# Substitutions in a nanobody against ribosomal protein bS20

The target is small ribosomal subunit protein bS20 from Chlamydiota.

Target sequence: MAEDTAPKAAKKKAVVKVKKPSALKRNLQSEKKRLRNRSYRASVLTSIRAFESSLNQKEAPEAIKTKLNTIYSLMDKGVKKGVYKPQKAARTKARLTARTSK

Starting nanobody, numbered sequentially along the chain: QVKLEESGGGLVQAGGSLRLSCAASERTFDYDVAAWFRQAPGAEREFVAVINTGIDTTYYADSVKGRFTISRDNAKVTVYLQMNNLKREDTAVYFCAVDDTLIPSRSEKDYEYWGQGTQVTVSS

The two are predicted to dock like this:
Amino acid sequence: MAEDTAPKAAKKKAVVKVKKPSALKRNLQSEKKRLRNRSYRASVLTSIRAFESSLNQKEAPEAIKTKLNTIYSLMDKGVKKGVYKPQKAARTKARLTARTSK
Amino acid sequence: QVKLEESGGGLVQAGGSLRLSCAASERTFDYDVAAWFRQAPGAEREFVAVINTGIDTTYYADSVKGRFTISRDNAKVTVYLQMNNLKREDTAVYFCAVDDTLIPSRSEKDYEYWGQGTQVTVSS
């Protein structure tokens, strides 16, 4: 409310709405993306911990496979979302699968 | 190509402490898994410690548990190995290694990029 100068700049510009986002707006958008990616990565790591725990506790093969399939899906979705590079996701999936064979 | 540089090695008396550092040639560690290995003269390289830098999960070789701590700074620039209560059997070249996956490993075959190593010598 106090600093009303921004609306006039927007109107004068009819505006400047097609300008590149301001440095502040760009910073806020980058920060939101960072937080979303951080949250996504944390959920993936939680799923990996559950999988590793299942291996250590020698749970039934079906339960381990279910957790592995969940992680595979998360890695593929993470690539689509830009959270992980394709090579990193592929190597991680291969490493997880190798863990179940040994 | 990623280059890793270890530092902080040297000569230290038994019972003493030393902190090793590992930095990537790039300004940030863009890898989620980092580990320390060591190799004594005439021996095979052995696992020391590994950290998943995304959630700070750590694992240690039994021979160093309670004495060594692997960690990372908040800027994700450097990985450390704090070594306390050093013993003569800790004498070795210490190597930093990183892996571009999310899965910590004790096996050296799983690590793609390695530093040149830093010598740690524990006297008396």

All structures and binding outcomes here are computed predictions rather than measurements.

1. Asp99Tyr is predicted to weaken binding greatly, and the starting design remains the current lead. In CDR3, Asp99 forms salt bridges with the target's Arg91 and Arg95. The variant cannot be placed reliably, plausibly because a bulky, neutral ring cannot replace that charge pairing.

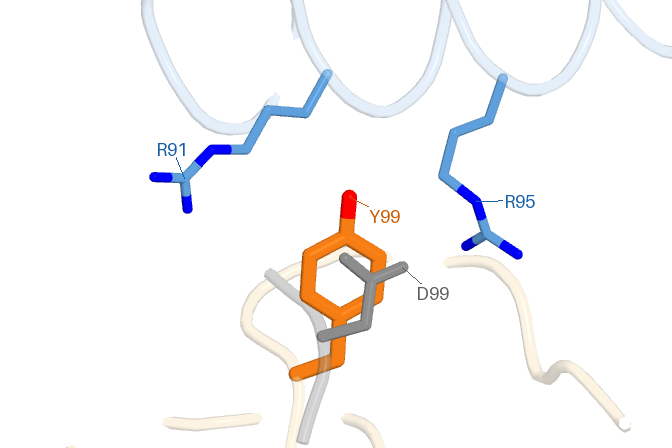
Asp99Tyr beside Arg91 and Arg95, with the old side chain gray, the new one orange and target residues blue. Each close-up shows one of several predicted models, with close polar atoms joined by dashes; the description keeps to bonds found in a majority of the models.

2. Thr101Ser, also in CDR3, is predicted to strengthen binding and becomes the current lead. Serine still lies against the target's Arg91 and Thr92, but gives up threonine's packing and hydrogen bond with Arg95. Backbone hydrogen bonds appear between binder Gly54 and target Arg49, and between binder Asp110 and Arg91. Removing a methyl group may let the loops settle more favorably.

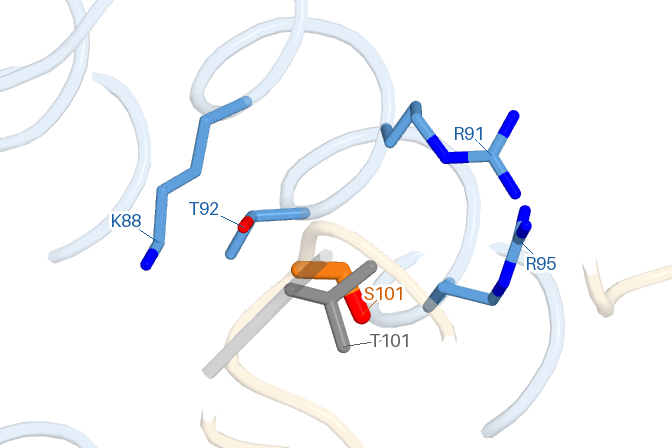
Thr101Ser with target Lys88, Arg91, Thr92 and Arg95.

3. With Glu112Gln, the design is more likely to bind by the model, and the substitution is carried forward. This CDR3 glutamate initially formed a salt bridge with target Arg91, but in the current lead it only grazes Arg91 and Gln87. Glutamine packs against Arg91, suggesting that the charge is dispensable here.

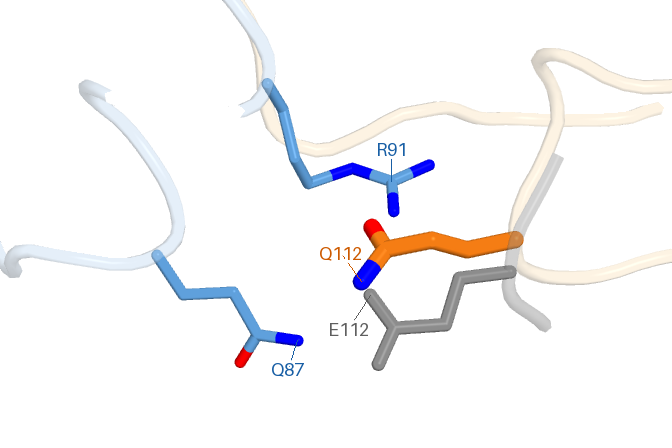
Glu112Gln near target Gln87 and Arg91.

4. Ile103His is predicted to weaken binding sharply and is dropped. The CDR3 isoleucine rests against the target's Ile48, Arg95, Leu96 and Arg99. Histidine retains only Leu96 and hydrogen-bonds to target Glu52, while the binder shifts and its Tyr59 loses hold of Glu52. A polar ring seems poorly suited to this surface of aliphatic side chains and arginine stems.

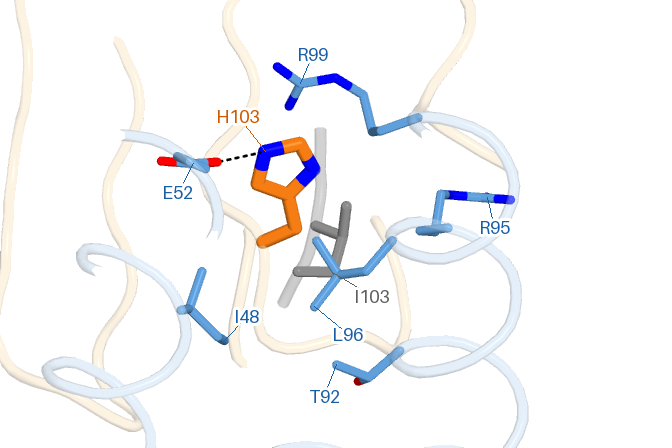
Ile103His among target Ile48, Glu52, Arg95, Leu96 and Arg99.

5. Leu102Tyr leaves predicted binding essentially unchanged, so leucine stays. This CDR3 residue nestles among the target's Ile48, Met75, Tyr84, Lys88 and Thr92, with a backbone hydrogen bond to Thr92. Tyrosine preserves all of this and also reaches target Val44 and Leu45. The site apparently has room for a ring without rewarding it.

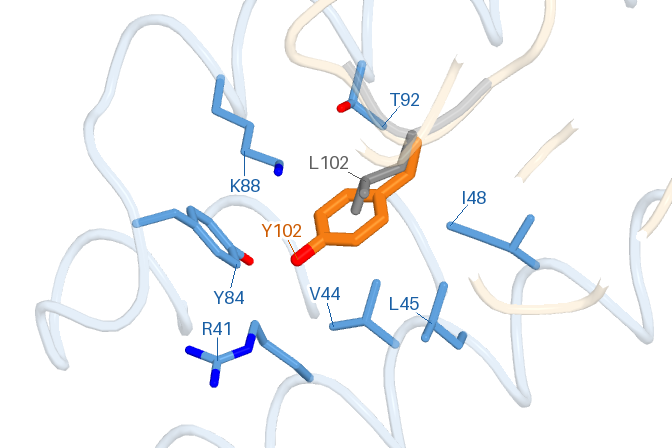
Leu102Tyr with target Val44, Leu45, Ile48, Tyr84, Lys88 and Thr92.

6. Asp32Leu and Ile55Lys together make binding much less likely by the model, and neither is kept. In CDR1, leucine forfeits the aspartate's salt bridge with target Lys88. In CDR2, lysine loses isoleucine's packing against target Leu45 and brings a positive charge close to target Arg49. Either could be costly, and new target contacts from binder Tyr31 do not compensate.

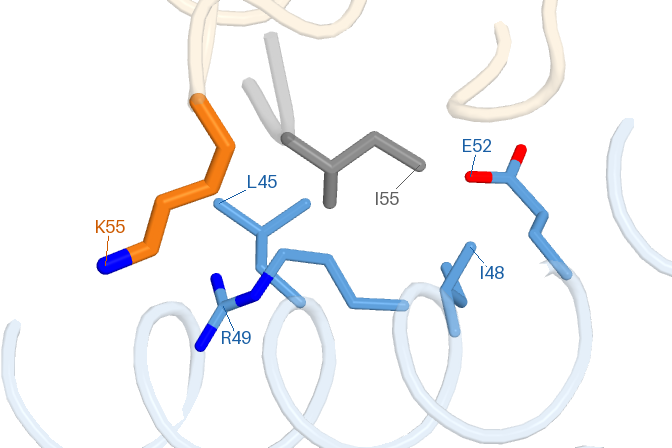
Ile55Lys near target Leu45, Ile48, Arg49 and Glu52.

7. A large predicted weakening of binding follows Ser101Asp, which is discarded. Serine fits against the target's Arg91 and Thr92, whereas the aspartate variant has no dependable bound arrangement. Despite the basic neighbors, the space may be too confined for a carboxylate.

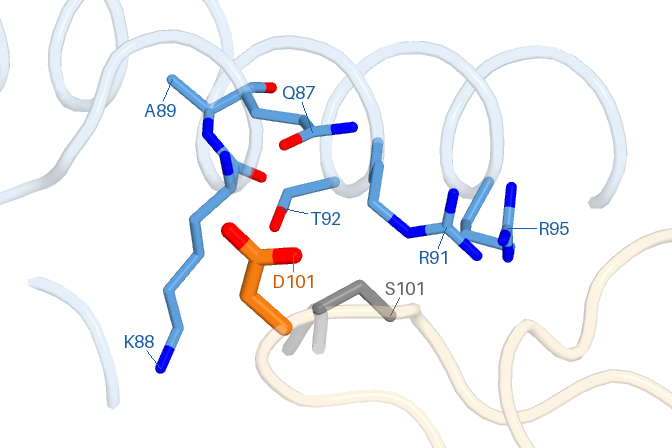
Ser101Asp laid onto the earlier design's pose, with target Lys88, Arg91, Thr92 and Arg95.

8. Ile55Leu with Leu102Phe is predicted to weaken binding, and the current lead stands. Leu55 still contacts the target's Leu45 and Arg49, while Phe102 makes the same contacts as the earlier tyrosine. Binder Tyr59 stops packing against target Glu52, but the contacts do not reveal which substitution is responsible for the decline.

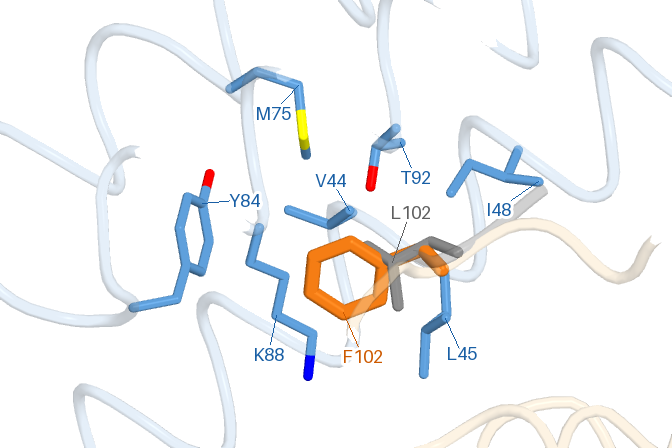
Leu102Phe among target Val44, Leu45, Ile48, Met75, Tyr84, Lys88 and Thr92.

9. Asp56Gly with Ser101Ala is about as likely to bind as the current lead, by the model, and is not adopted. Position 56 in CDR2 makes no lasting target contact in either form. Ala101 keeps target Arg91 and trades Thr92 for Arg95, while binder Asp100 moves its salt bridge from target Lys88 to Arg91. Small size may matter more at position 101 than a hydroxyl.

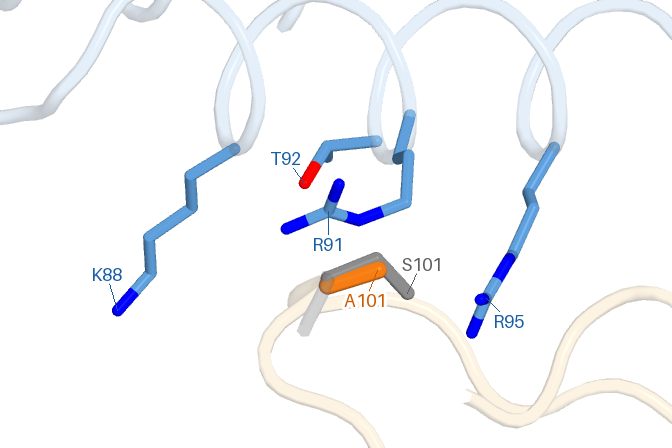
Ser101Ala with target Lys88, Arg91, Thr92 and Arg95.

10. Combining Ile103Arg and Asp110Glu is predicted to weaken binding severely, so both are set aside. In CDR3, Asp110 forms a salt bridge with target Arg95 and backbone hydrogen bonds with Arg91 and Arg95. No trustworthy complex emerges for the variant. Arg103 might be repelled by the target's Arg95 and Arg99, or the longer Glu110 might fit badly.

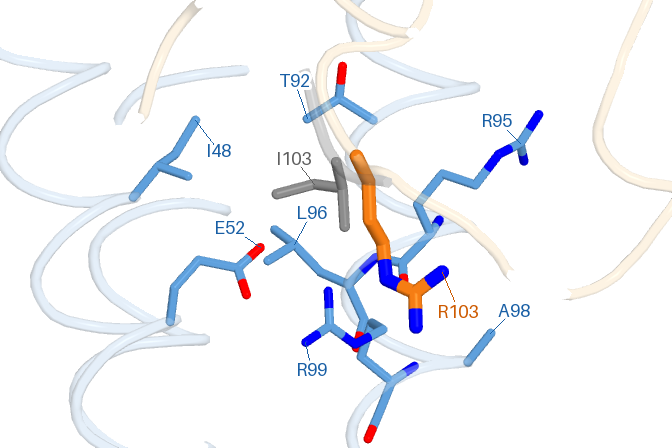
Ile103Arg laid onto the earlier design's pose, with target Ile48, Arg95, Leu96 and Arg99.

11. Thr57Glu makes the design less likely to bind by the model and is not retained. The CDR2 threonine only brushes target Glu52. Glutamate gains a salt bridge with target Arg49, but binder Tyr59 loses its hydrogen bond and packing with Glu52, and binder Leu102 leaves target Lys88. The new charge pair seems to cost more than it supplies.

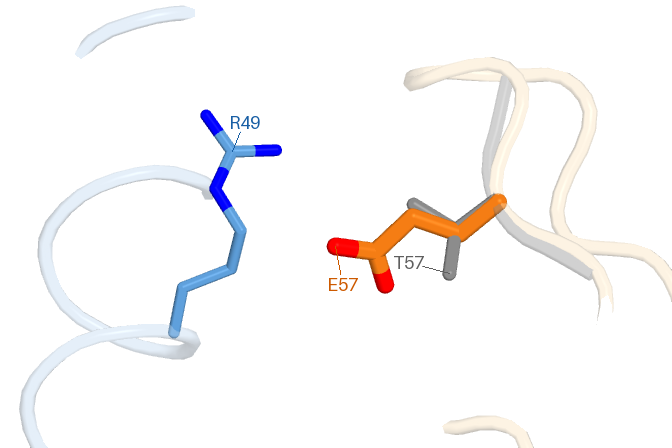
Thr57Glu beside target Arg49, with the old binder laid onto the new pose.

12. Ser105Gln, in CDR3, is predicted to weaken binding markedly, and serine stays. Glutamine turns a marginal contact with target Arg95 into packing. However, binder Tyr59 no longer packs against target Glu52, and binder Asp110 loses its backbone hydrogen bond with Arg91. The longer side chain may disturb the loop, though the size of the loss is not well explained.

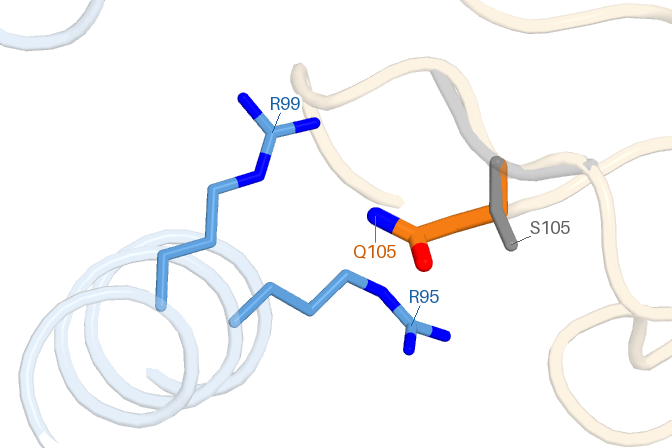
Ser105Gln near target Arg95 and Arg99, with the old binder laid onto the new pose.

13. Asp99Ser leaves the design far less likely to bind by the model and is abandoned. A hydrogen bond to target Arg95 replaces the salt bridges with Arg91 and Arg95, and binder Asp100 turns from target Lys88 to Arg91. Since small serine and large tyrosine both fare poorly, the missing charge is the likely cause.

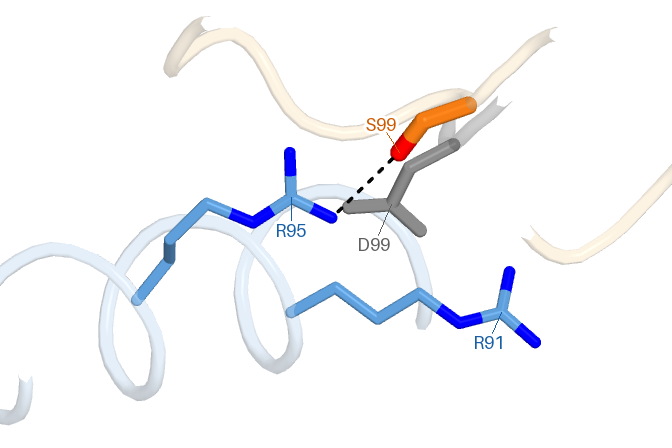
Asp99Ser beside target Arg91 and Arg95.

14. Leu102Gln is predicted to weaken binding considerably, and leucine is retained. Glutamine packs against and hydrogen-bonds to target Tyr84, but loses Ile48, Met75, Lys88 and Thr92, and the binder shifts. Given that tyrosine is tolerated, this site appears to need a substantial nonpolar surface.

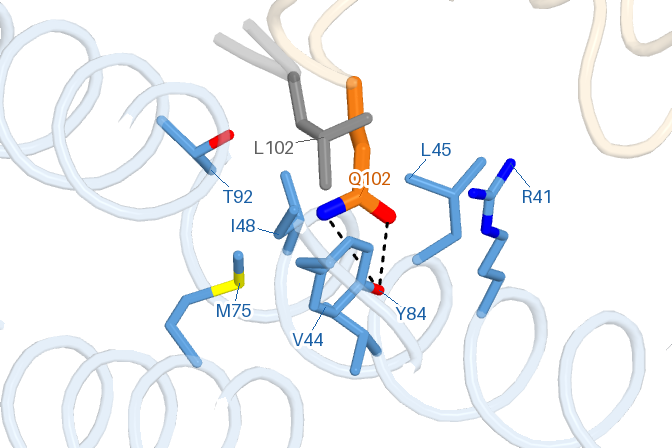
Leu102Gln among target Leu45, Ile48, Met75, Tyr84 and Thr92.

15. Tyr59Phe lowers the modeled likelihood of binding and is not carried forward. The CDR2 tyrosine packs against target Glu52 and hydrogen-bonds to it, whereas phenylalanine scarcely reaches it. The hydroxyl probably holds the ring in place, and a new hydrogen bond from binder Ser101 to target Arg95 is insufficient compensation.

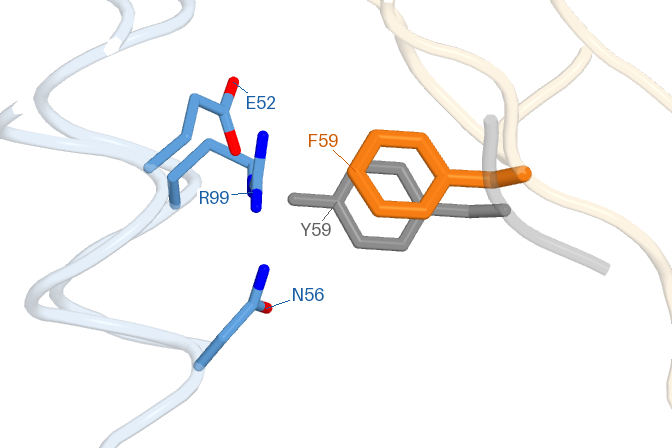
Tyr59Phe near target Glu52, Asn56 and Arg99.

16. Asp99Leu with Ser105Asn is predicted to weaken binding greatly, leaving the current lead in place. The variant's position on the target is uncertain. Losing the aspartate that pairs with target Arg91 and Arg95 could suffice, as earlier variants suggest, although enlarging Ser105 may contribute.

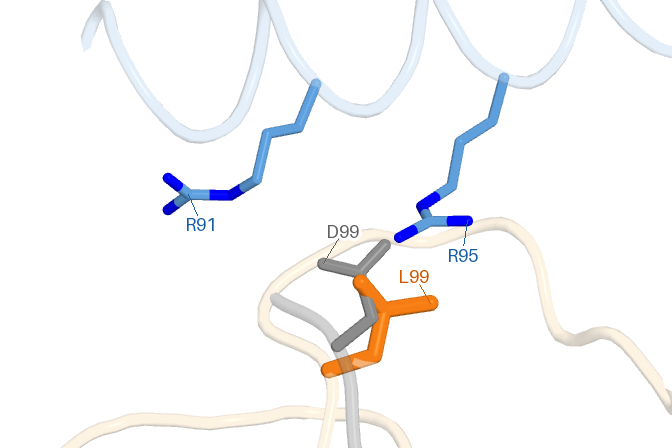
Asp99Leu beside target Arg91 and Arg95.

17. By the model, Ile103Val is much less likely to bind, so isoleucine remains. Valine keeps the target's Arg95 and Leu96 and adds a backbone hydrogen bond with Arg95, but no longer reaches Ile48 or Arg99. Binder Tyr59 also stops packing against target Glu52. Shape and reach evidently matter here alongside hydrophobicity.

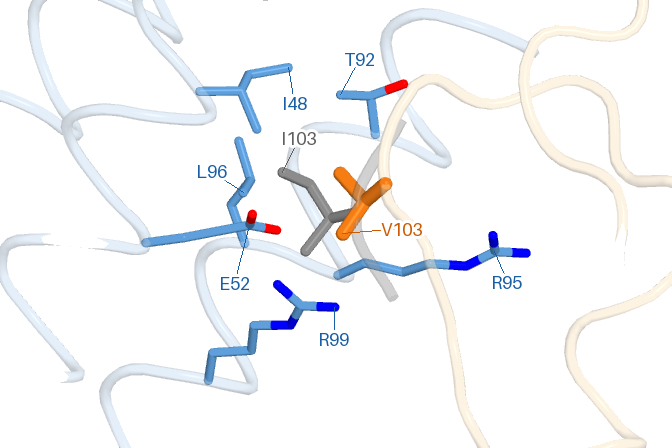
Ile103Val with target Ile48, Arg95, Leu96 and Arg99.

18. Asp56Gly with Arg106Tyr is predicted to strengthen binding and becomes the current lead. Neither original residue contacts the target consistently, nor does Gly56, and Tyr106 in CDR3 only skims target Arg99. Binder Thr57 gains a hydrogen bond to target Glu52, and binder Pro104 a backbone hydrogen bond with Arg99. Added CDR2 flexibility or reduced positive charge near a basic helix may help, but neither substitution is tested alone.

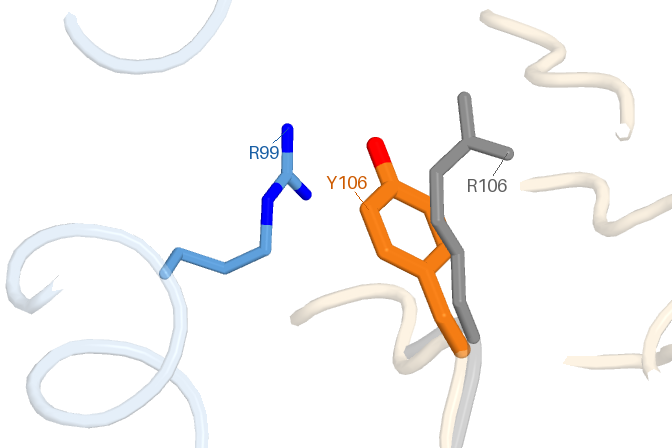
Arg106Tyr near target Arg99.

The best design overall carries Asp56Gly, Thr101Ser, Arg106Tyr and Glu112Gln. Its interface is modeled with confidence, and it is predicted to bind far more strongly than the starting nanobody.

Final sequence: QVKLEESGGGLVQAGGSLRLSCAASERTFDYDVAAWFRQAPGAEREFVAVINTGIGTTYYADSVKGRFTISRDNAKVTVYLQMNNLKREDTAVYFCAVDDSLIPSYSEKDYQYWGQGTQVTVSS

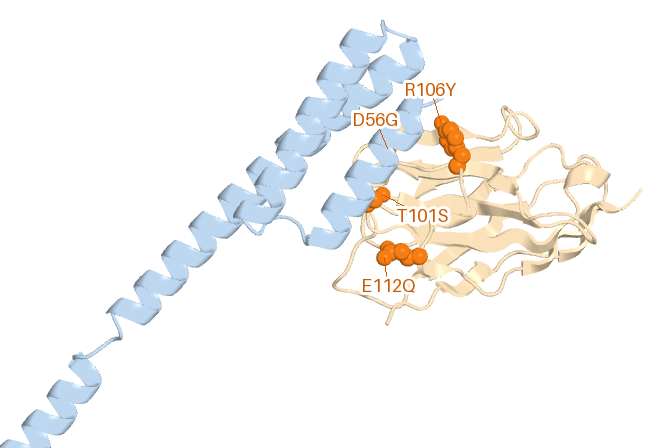
The final complex, with the target pale blue, the binder pale orange and side chains that differ from the start as orange spheres.

The predictions favor a binder that pairs acidic residues with the target's basic helix and covers the adjoining hydrophobic surface. Binder Asp99 is especially important against target Arg91 and Arg95, with binder Asp110 also engaging Arg95, and binder Asp32 and Asp100 meeting target Lys88. The target's Ile48, Met75, Tyr84 and Thr92 call for a sizable nonpolar side chain at binder position 102, where leucine and tyrosine perform alike. Isoleucine is preferred at position 103, spanning target Ile48, Arg95 and Leu96.

Around this core, the favored binder has a small, neutral residue at 101, serine at 105 and glutamine at 112. It retains Ile55 against target Leu45 and Arg49, retains Thr57 and Tyr59 for hydrogen bonds to target Glu52, and carries Gly56 together with Tyr106. The predictions argue against removing the charge at 99, placing glutamine at 102, shortening or adding polarity at 103, and probably introducing positive charge beside the target's arginines. Extra acids are not a general remedy, since those at binder positions 57 and 101 are predicted to weaken binding.